Designing a nanobody against the Clp protease proteolytic subunit

Our target is the ATP-dependent Clp protease proteolytic subunit from Hyphomicrobiales.

Target sequence: MDELPPYVISGDRGGRVIERVNTALDVADSGRLVRIEGLCASACTVYLALTRVNRVCLGPGAVLAFHQTTDIKTGKTNPKANRIVLSLYPASVQNWIKARGGLTAKLLVMDFAEARKHVRVCP

Starting nanobody, numbered sequentially along the chain: QVQLVESGGGSVQAGGSLRLSCAASGSVDDIVIVGWFRQAPGKEREGVAALNLFINRAYYANSVKGRFTVSLDNAKNTVYLQMNSLKPEDTALYYCAAAVKFTIYPLRPEEYDYWGQGTQVTVSA

Predicted structure:
Amino acid sequence: MDELPPYVISGDRGGRVIERVNTALDVADSGRLVRIEGLCASACTVYLALTRVNRVCLGPGAVLAFHQTTDIKTGKTNPKANRIVLSLYPASVQNWIKARGGLTAKLLVMDFAEARKHVRVCP
Amino acid sequence: QVQLVESGGGSVQAGGSLRLSCAASGSVDDIVIVGWFRQAPGKEREGVAALNLFINRAYYANSVKGRFTVSLDNAKNTVYLQMNSLKPEDTALYYCAAAVKFTIYPLRPEEYDYWGQGTQVTVSA
């Protein structure tokens, strides 16, 4: 048996971006499906990179919340990290964010009705 | 706006070692991933190794795992490919490439924005 159970996100307010990207890549390497079933905010949204390998999906409770990265020590934004994080998302999500001013301190919220236009719904 | 120059290719007997260099210039701060690719005559270009600079993560094709190592010298803006235990099937033109966007497929050539001219590696039996 080479499959593991789904990786379920029911409430994730984010954390350290580099750590979360590495976790997402490890999950992708394992072949596990990431199920976003609740809040996925900030660093959590890097799991949308897994759209390209068809390893992420949405439950009806999914809410995606985007904002700029900040240096935890200084509290200041990191423009290079923001550009890289934005590039992780599907192109349609990138465009949606750009149309709303890009990644800033303001939280951009994508409810399930909008999110399902960009990411497949879980079976 | 990124220029890449490979060097270090040459001829070596099977079991030998070579170290390839990829010197980057221009808008080097834009680079997120550096990849090494190779193309043998009559074959498609294939990914060999890559280094994601944002998360400091290395990737290797199965055929080279344990034999090849990718590394970065940040002060020189240079990425290296150390190739040990070389085999005749490693014979190819080796290319350095740079991506300015993140990808989860760093061994796919279509993910890359800038390419070097290549350096020949020939491994004799």

Every structure here is computed, and each verdict on binding is a prediction drawn from those models, not a measurement.

We begin with F54→V in the binder's CDR2, where the phenylalanine rests against the target's V17, I18, A81 and I84. With this swap, predicted binding comes out much weaker than for the parent, meaning our best design so far. The mutant has no reliable pose. Valine is also hydrophobic, but probably too short to span this patch.

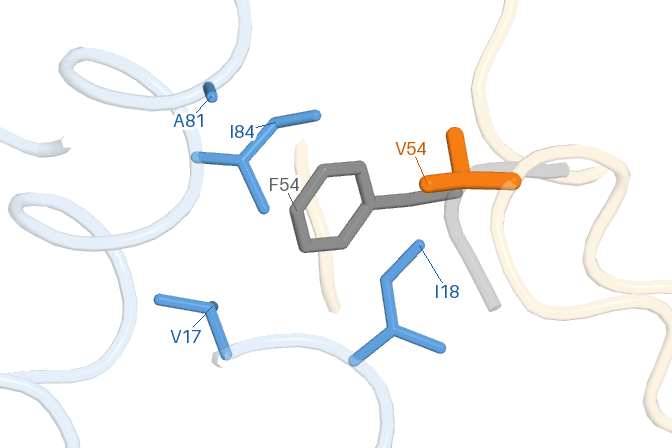
F54→V beside target V17, I18, A81 and I84, with the old side chain gray, the new one orange and the target's residues blue. In every panel, a dashed line is a polar contact in that particular model; the text counts only contacts that most of the models share.

Now take D29→E + F54→V + F102→W. The binder's D29, in CDR1, makes a backbone hydrogen bond with target K80, while F102, in CDR3, lies against V21, I84 and L88 and makes one with S87. Introducing these swaps sharply decreases predicted affinity, and no convincing complex emerges. F54→V does that alone, so we learn little about its companions.

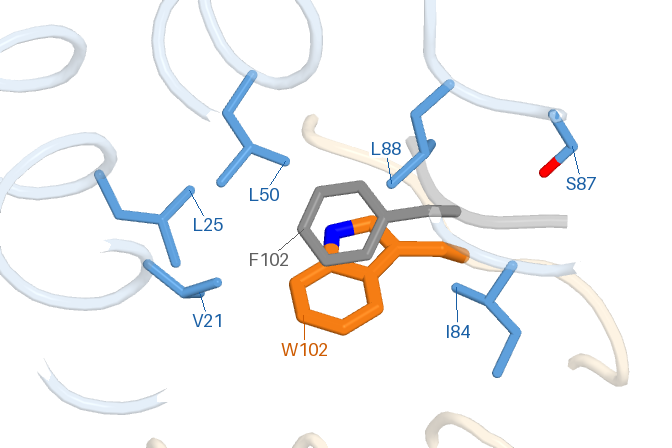
F102→W with target V21, L25, L50, I84, S87 and L88.

If we apply F102→L by itself, trading the ring on that hydrophobic patch for a branched chain, binding is expected to go down. Leucine still touches target I84 and L88, but loses V21 and the bond with S87. The binder's D30 also loses its backbone hydrogen bond with target R83. The ring seems to fill this space better.

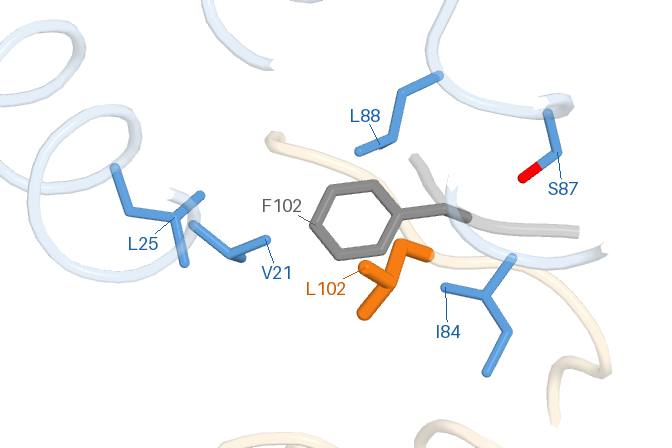
F102→L with target V21, L25, I84, S87 and L88.

Next is R57→W in CDR2. This arginine hydrogen bonds to target N22, lies along L25 and forms salt bridges with the target's D26 and D29. The modelled interaction loses a great deal of strength against the parent, and the mutant cannot be placed with confidence. Tryptophan offers bulk, but presumably cannot replace a positive charge beside those aspartates.

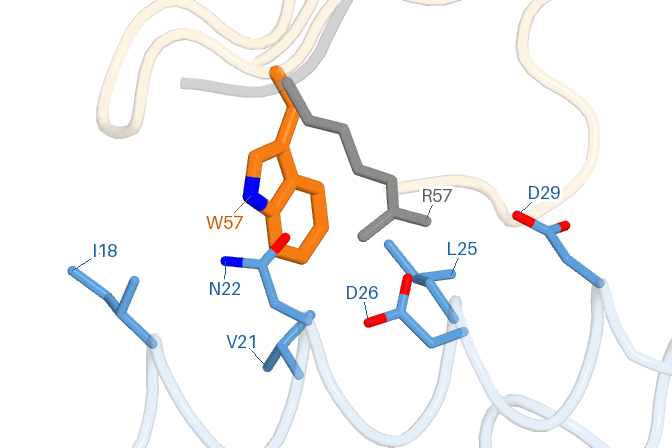
R57→W laid onto the parent's pose, with target I18, V21, N22, L25, D26 and D29.

T103→N changes a CDR3 residue that only grazes target R52. This mutant is likely on par with the parent. Asparagine grazes R52 too, while the binder's Y105 stops packing against that arginine and R108 moves away from it. Position 103 seems to contribute little with either small polar side chain, and we keep the threonine.

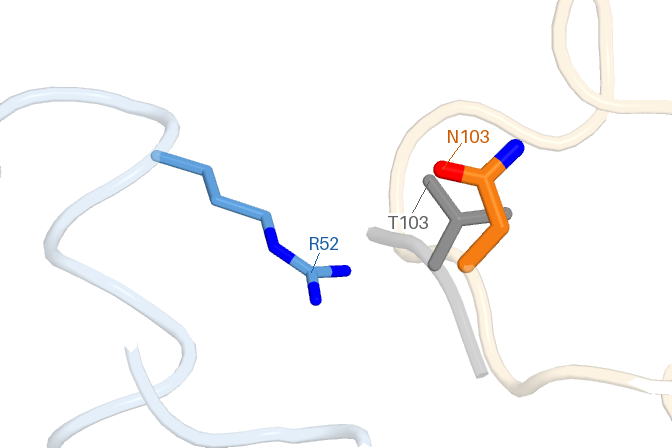
T103→N beside target R52.

With F54→G, we remove the side chain that covers target V17, I18, A81 and I84. The predicted outcome, compared with the parent, is a large loss. As with valine, there is no trustworthy pose. Glycine would leave the patch uncovered and may also loosen the loop.

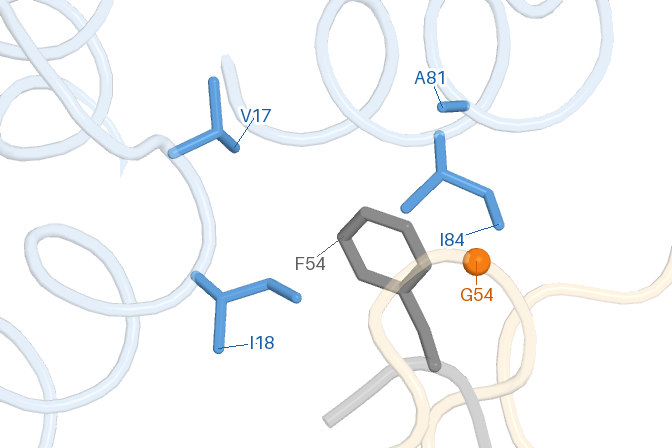
F54→G with target V17, I18, A81 and I84.

Consider K101→T + Y105→P + E111→K, all in CDR3. K101 touches target S87, Y105 lies on R52 and V53 and hydrogen bonds to the R52 backbone, and E111 forms a salt bridge with R52. Predicted binding comes out about equal to the parent's, so we leave these swaps behind.

Threonine keeps S87, proline keeps only V53, and the new lysine makes no lasting contact. The binder's I104 shifts from L25 and V53 toward R52, and R108 leaves that like-charged neighbour. The salt bridge and the tyrosine's hydrogen bond look dispensable, although opposing effects could be cancelling.

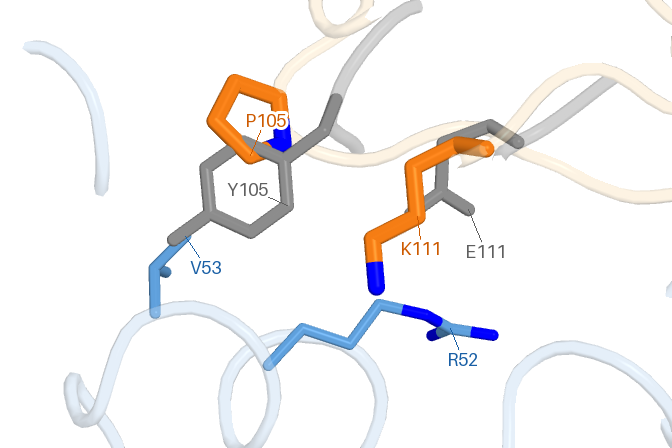
Y105→P + E111→K with target R52 and V53.

Back in CDR2, I55→T alters a residue nestled against target I18, V21 and N22. Introducing it decreases predicted affinity. Threonine holds on to V21 alone, which suggests that a smaller, more polar side chain covers this stretch of helix less well.

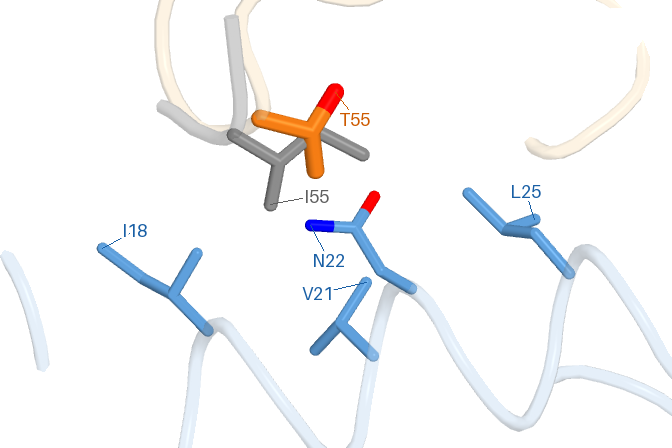
I55→T with target I18, V21, N22 and L25.

Y105→L replaces the tyrosine that sits on target R52 and V53 and bonds to the R52 backbone. If we apply it, binding is expected to go up. Leucine gives up the hydrogen bond but stays against both residues. Its neighbour I104 gains contact with R52, while D30 loses its bond with target R83. A compact hydrophobic side chain may fit better against valine and the arginine's carbon chain. This mutant becomes the parent.

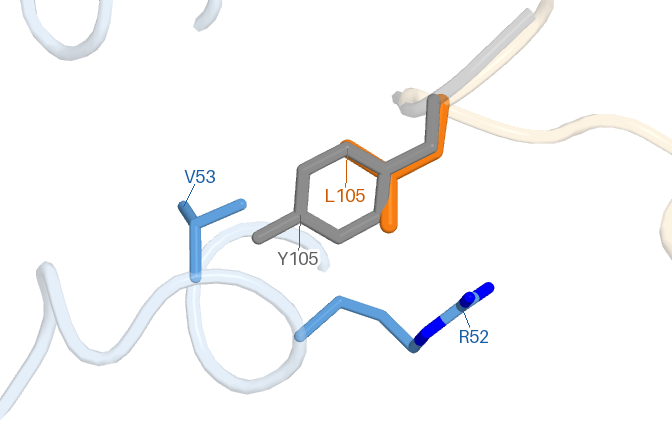
Y105→L with target R52 and V53.

On that background we make F102→L + I104→V + E111→S. F102 covers target V21, I84 and L88, I104 touches L25, A49, L50, R52 and V53, and E111 pairs with R52. The modelled interaction loses much of the parent's strength.

Leucine keeps the ring's hydrophobic partners but lacks the S87 bond, valine meets L25, A28, A49 and V53, and serine forms no salt bridge. On target L25, the binder's Y59 takes over from R57. F102→L is a suspect, given its earlier result, but we cannot apportion the loss.

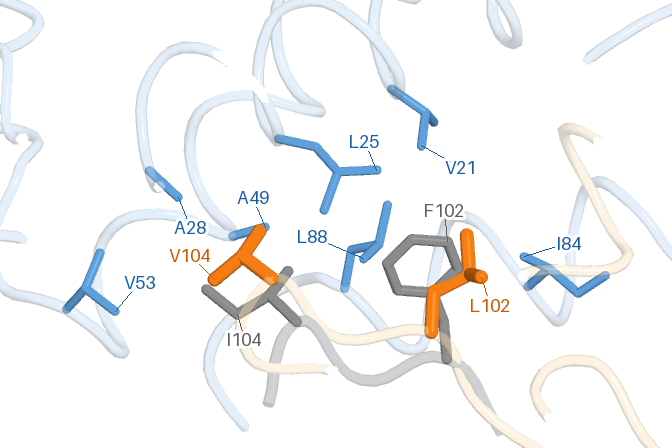
I104→V + F102→L with target V21, L25, A28, A49, V53, I84 and L88.

D29→W + F54→V + F102→N changes the binder's link to target K80 and both rings flanking target I84. This is likely a far poorer binder than the parent, and the model settles on no dependable pose. F54→V could be enough to explain it, though a polar asparagine probably suits the surface under 102 badly as well.

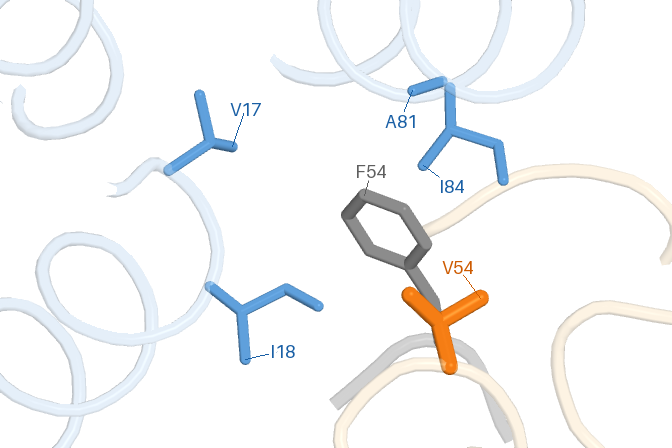
F54→V laid onto the parent's pose, with target V17, I18, A81 and I84.

R57→E reverses the charge on the residue that bonds to target N22 and pairs with the target's D26 and D29. The predicted outcome against the parent is a heavy loss, with no credible complex. Glutamate would be expected to repel those aspartates. Since uncharged tryptophan also fares badly, the arginine's own interactions probably matter too.

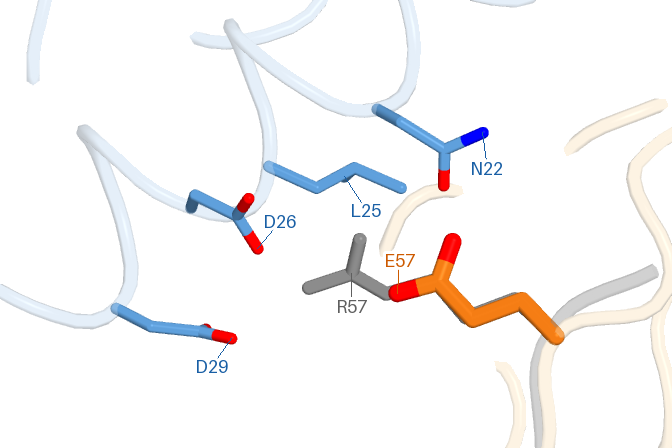
R57→E laid onto the parent's pose, with target N22, L25, D26 and D29.

We turn to V100→E + I104→V + L105→S in CDR3. V100 makes a backbone hydrogen bond with target R83, I104 reaches from L25 to V53, and L105 rests on R52 and V53. Predicted binding comes out far weaker than for the parent.

Glutamate preserves the R83 bond and D30 regains its own, but valine touches only L25, serine merely brushes V53, and F102 loses its bond with S87. Shrinking both neighbours may leave too little hydrophobic surface here, though the new charge could also contribute.

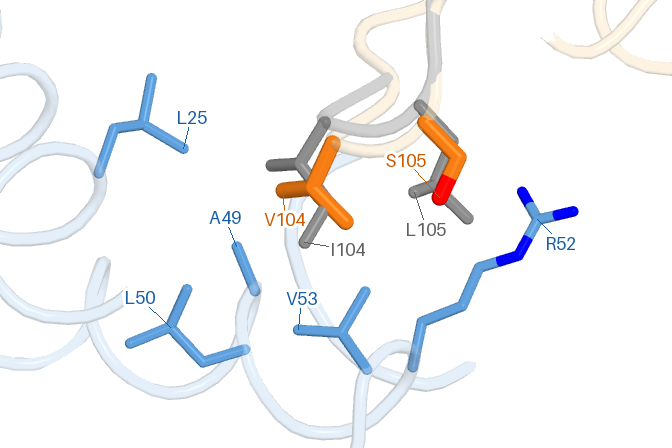
I104→V + L105→S with target L25, A49, L50, R52 and V53.

In D30→E + K101→Y + F102→R, the first two binder residues only skim target R83 and S87, respectively, while F102 sits on V21, I84 and L88. Introducing the set greatly decreases predicted affinity.

Glutamate still skims R83 and tyrosine settles against S87. Arginine keeps the backbone bond with S87 but none of the ring's packing, while I55 slips off target N22 and I104 off R52. A charge at that hydrophobic patch is the likeliest culprit, though it is not tested alone.

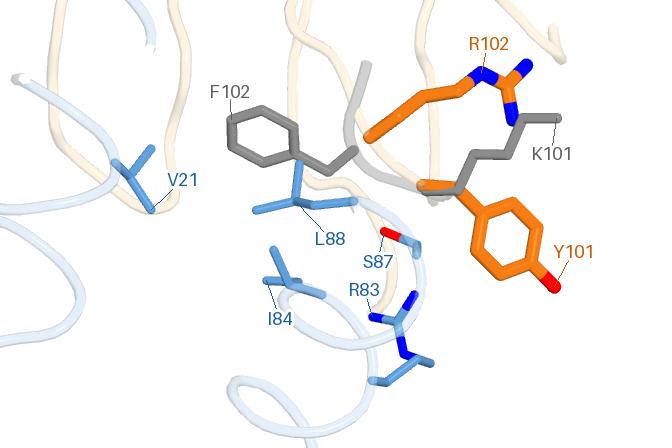
F102→R + K101→Y with target V21, R83, I84, S87 and L88.

F102→V + I104→T + L105→Y shortens the side chain on target V21, I84 and L88, puts a hydroxyl near L25 and A49, and restores the tyrosine at R52 and V53. If we apply these together, binding is expected to fall steeply. No pose is convincing enough to read contacts from. The starting design docks with that tyrosine, so suspicion falls mainly on the other swaps.

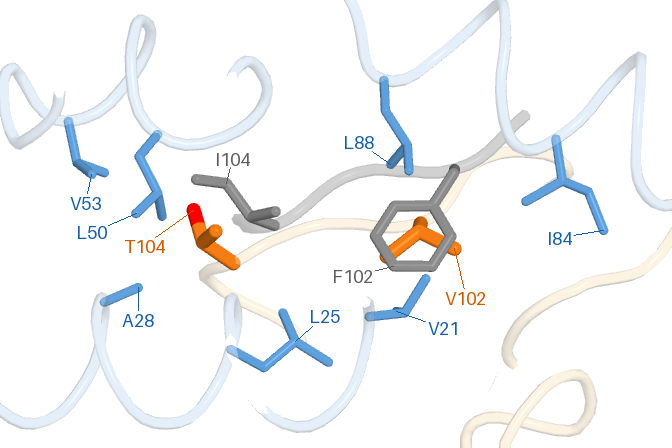
F102→V + I104→T with target V21, L25, A28, L50, V53, I84 and L88.

Here is I104→V alone, trimming one carbon from the side chain that touches target L25, A49, L50, R52 and V53. The modelled interaction gains strength over the parent. Valine stays against L25, A49 and R52, and the binder's D30 recovers its bond with R83.

The reduced packing does not explain the gain, though a smaller residue may let the loop seat more comfortably. The earlier losses involving this swap probably came from its companions or the combination. We carry it forward alongside L105.

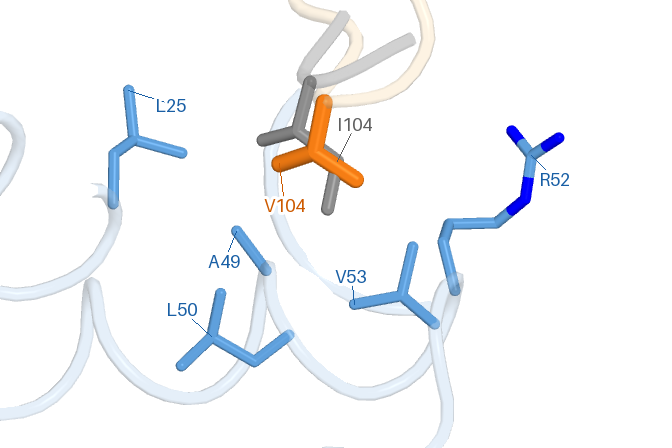
I104→V with target L25, A49, L50, R52 and V53.

Now we add F54→W + P106→A + E110→D. F54 covers target V17, I18, A81 and I84, whereas the two CDR3 residues have no persistent contact with the target. This mutant is likely a better binder than the parent, and takes its place.

Tryptophan keeps V17, I18 and I84, leaves A81 and reaches V21 and V85. The other new residues remain out of contact, and V104 lets go of R52. A larger ring filling the patch would fit our results with valine and glycine, but the CDR3 swaps could also help by reshaping their loop.

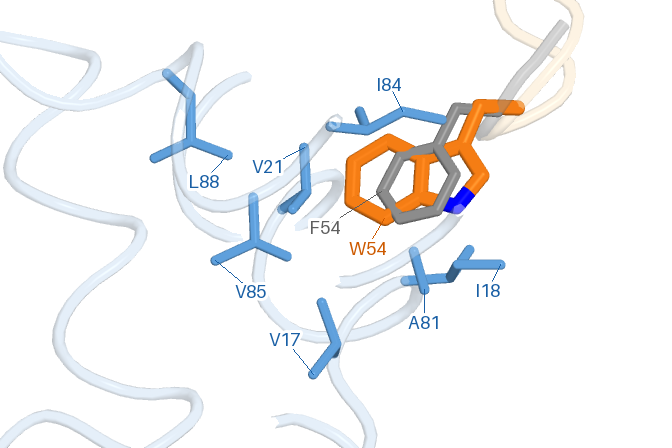
F54→W with target V17, I18, V21, A81, I84, V85 and L88.

D30→E lengthens the CDR1 residue that makes a backbone hydrogen bond with target R83. The predicted outcome, relative to the parent, is a wash. Glutamate makes the same bond, which seems indifferent to the extra carbon, and we keep the aspartate.

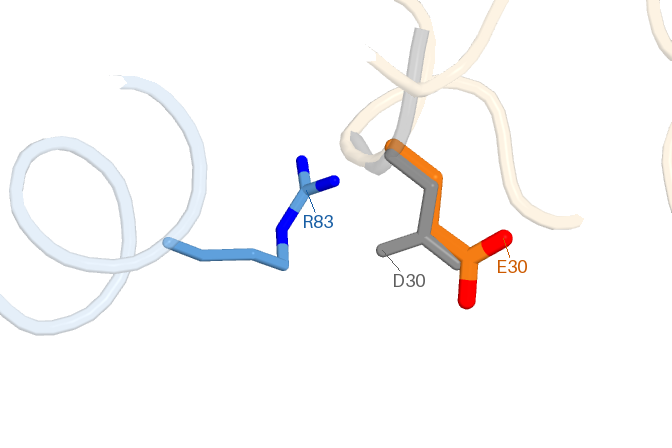
D30→E beside target R83.

Our best design therefore carries F54→W + I104→V + Y105→L + P106→A + E110→D. Its modelled interface is confident, and it is predicted to bind far better than the starting nanobody.

Final sequence: QVQLVESGGGSVQAGGSLRLSCAASGSVDDIVIVGWFRQAPGKEREGVAALNLWINRAYYANSVKGRFTVSLDNAKNTVYLQMNSLKPEDTALYYCAAAVKFTVLALRPDEYDYWGQGTQVTVSA

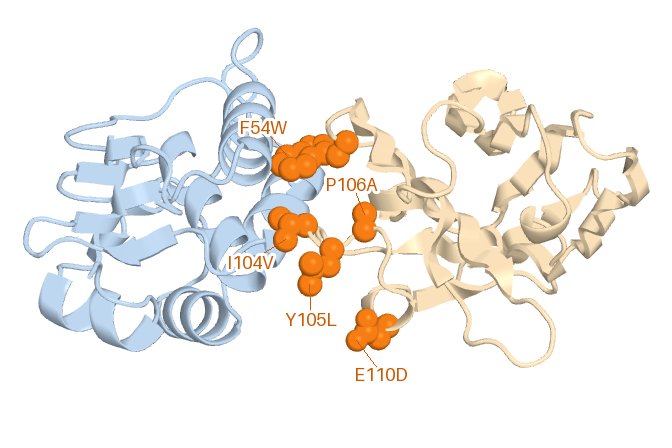
The whole final complex, with the target pale blue, the binder pale orange and the side chains that differ from the start as orange spheres.

So what does this target want? The predictions favor hydrophobic cover across its helices. That means a large aromatic at binder position 54, over target V17, I18, V21, I84 and V85, and phenylalanine at 102, over V21, I84 and L88. Isoleucine suits 55, against I18, V21 and N22. Compact aliphatic residues suit the patch nearby, with valine at 104 against L25, A49 and V53, and leucine at 105 against R52 and V53.

The key polar residue appears to be arginine at 57, meeting the target's N22, D26 and D29. Backbone hydrogen bonds with target K80, R83 and S87 complete the interface, along with the apparently less essential salt bridge from binder E111 to R52. Positions 30 and 103 tolerate the conservative swaps tried.

The models argue against small side chains at 54, threonine at 55, leucine at 102, and a bulky neutral or acidic replacement at 57. With less certainty, because these swaps come only in combinations, they also discourage small, polar or charged residues at 102, threonine at 104 and serine at 105.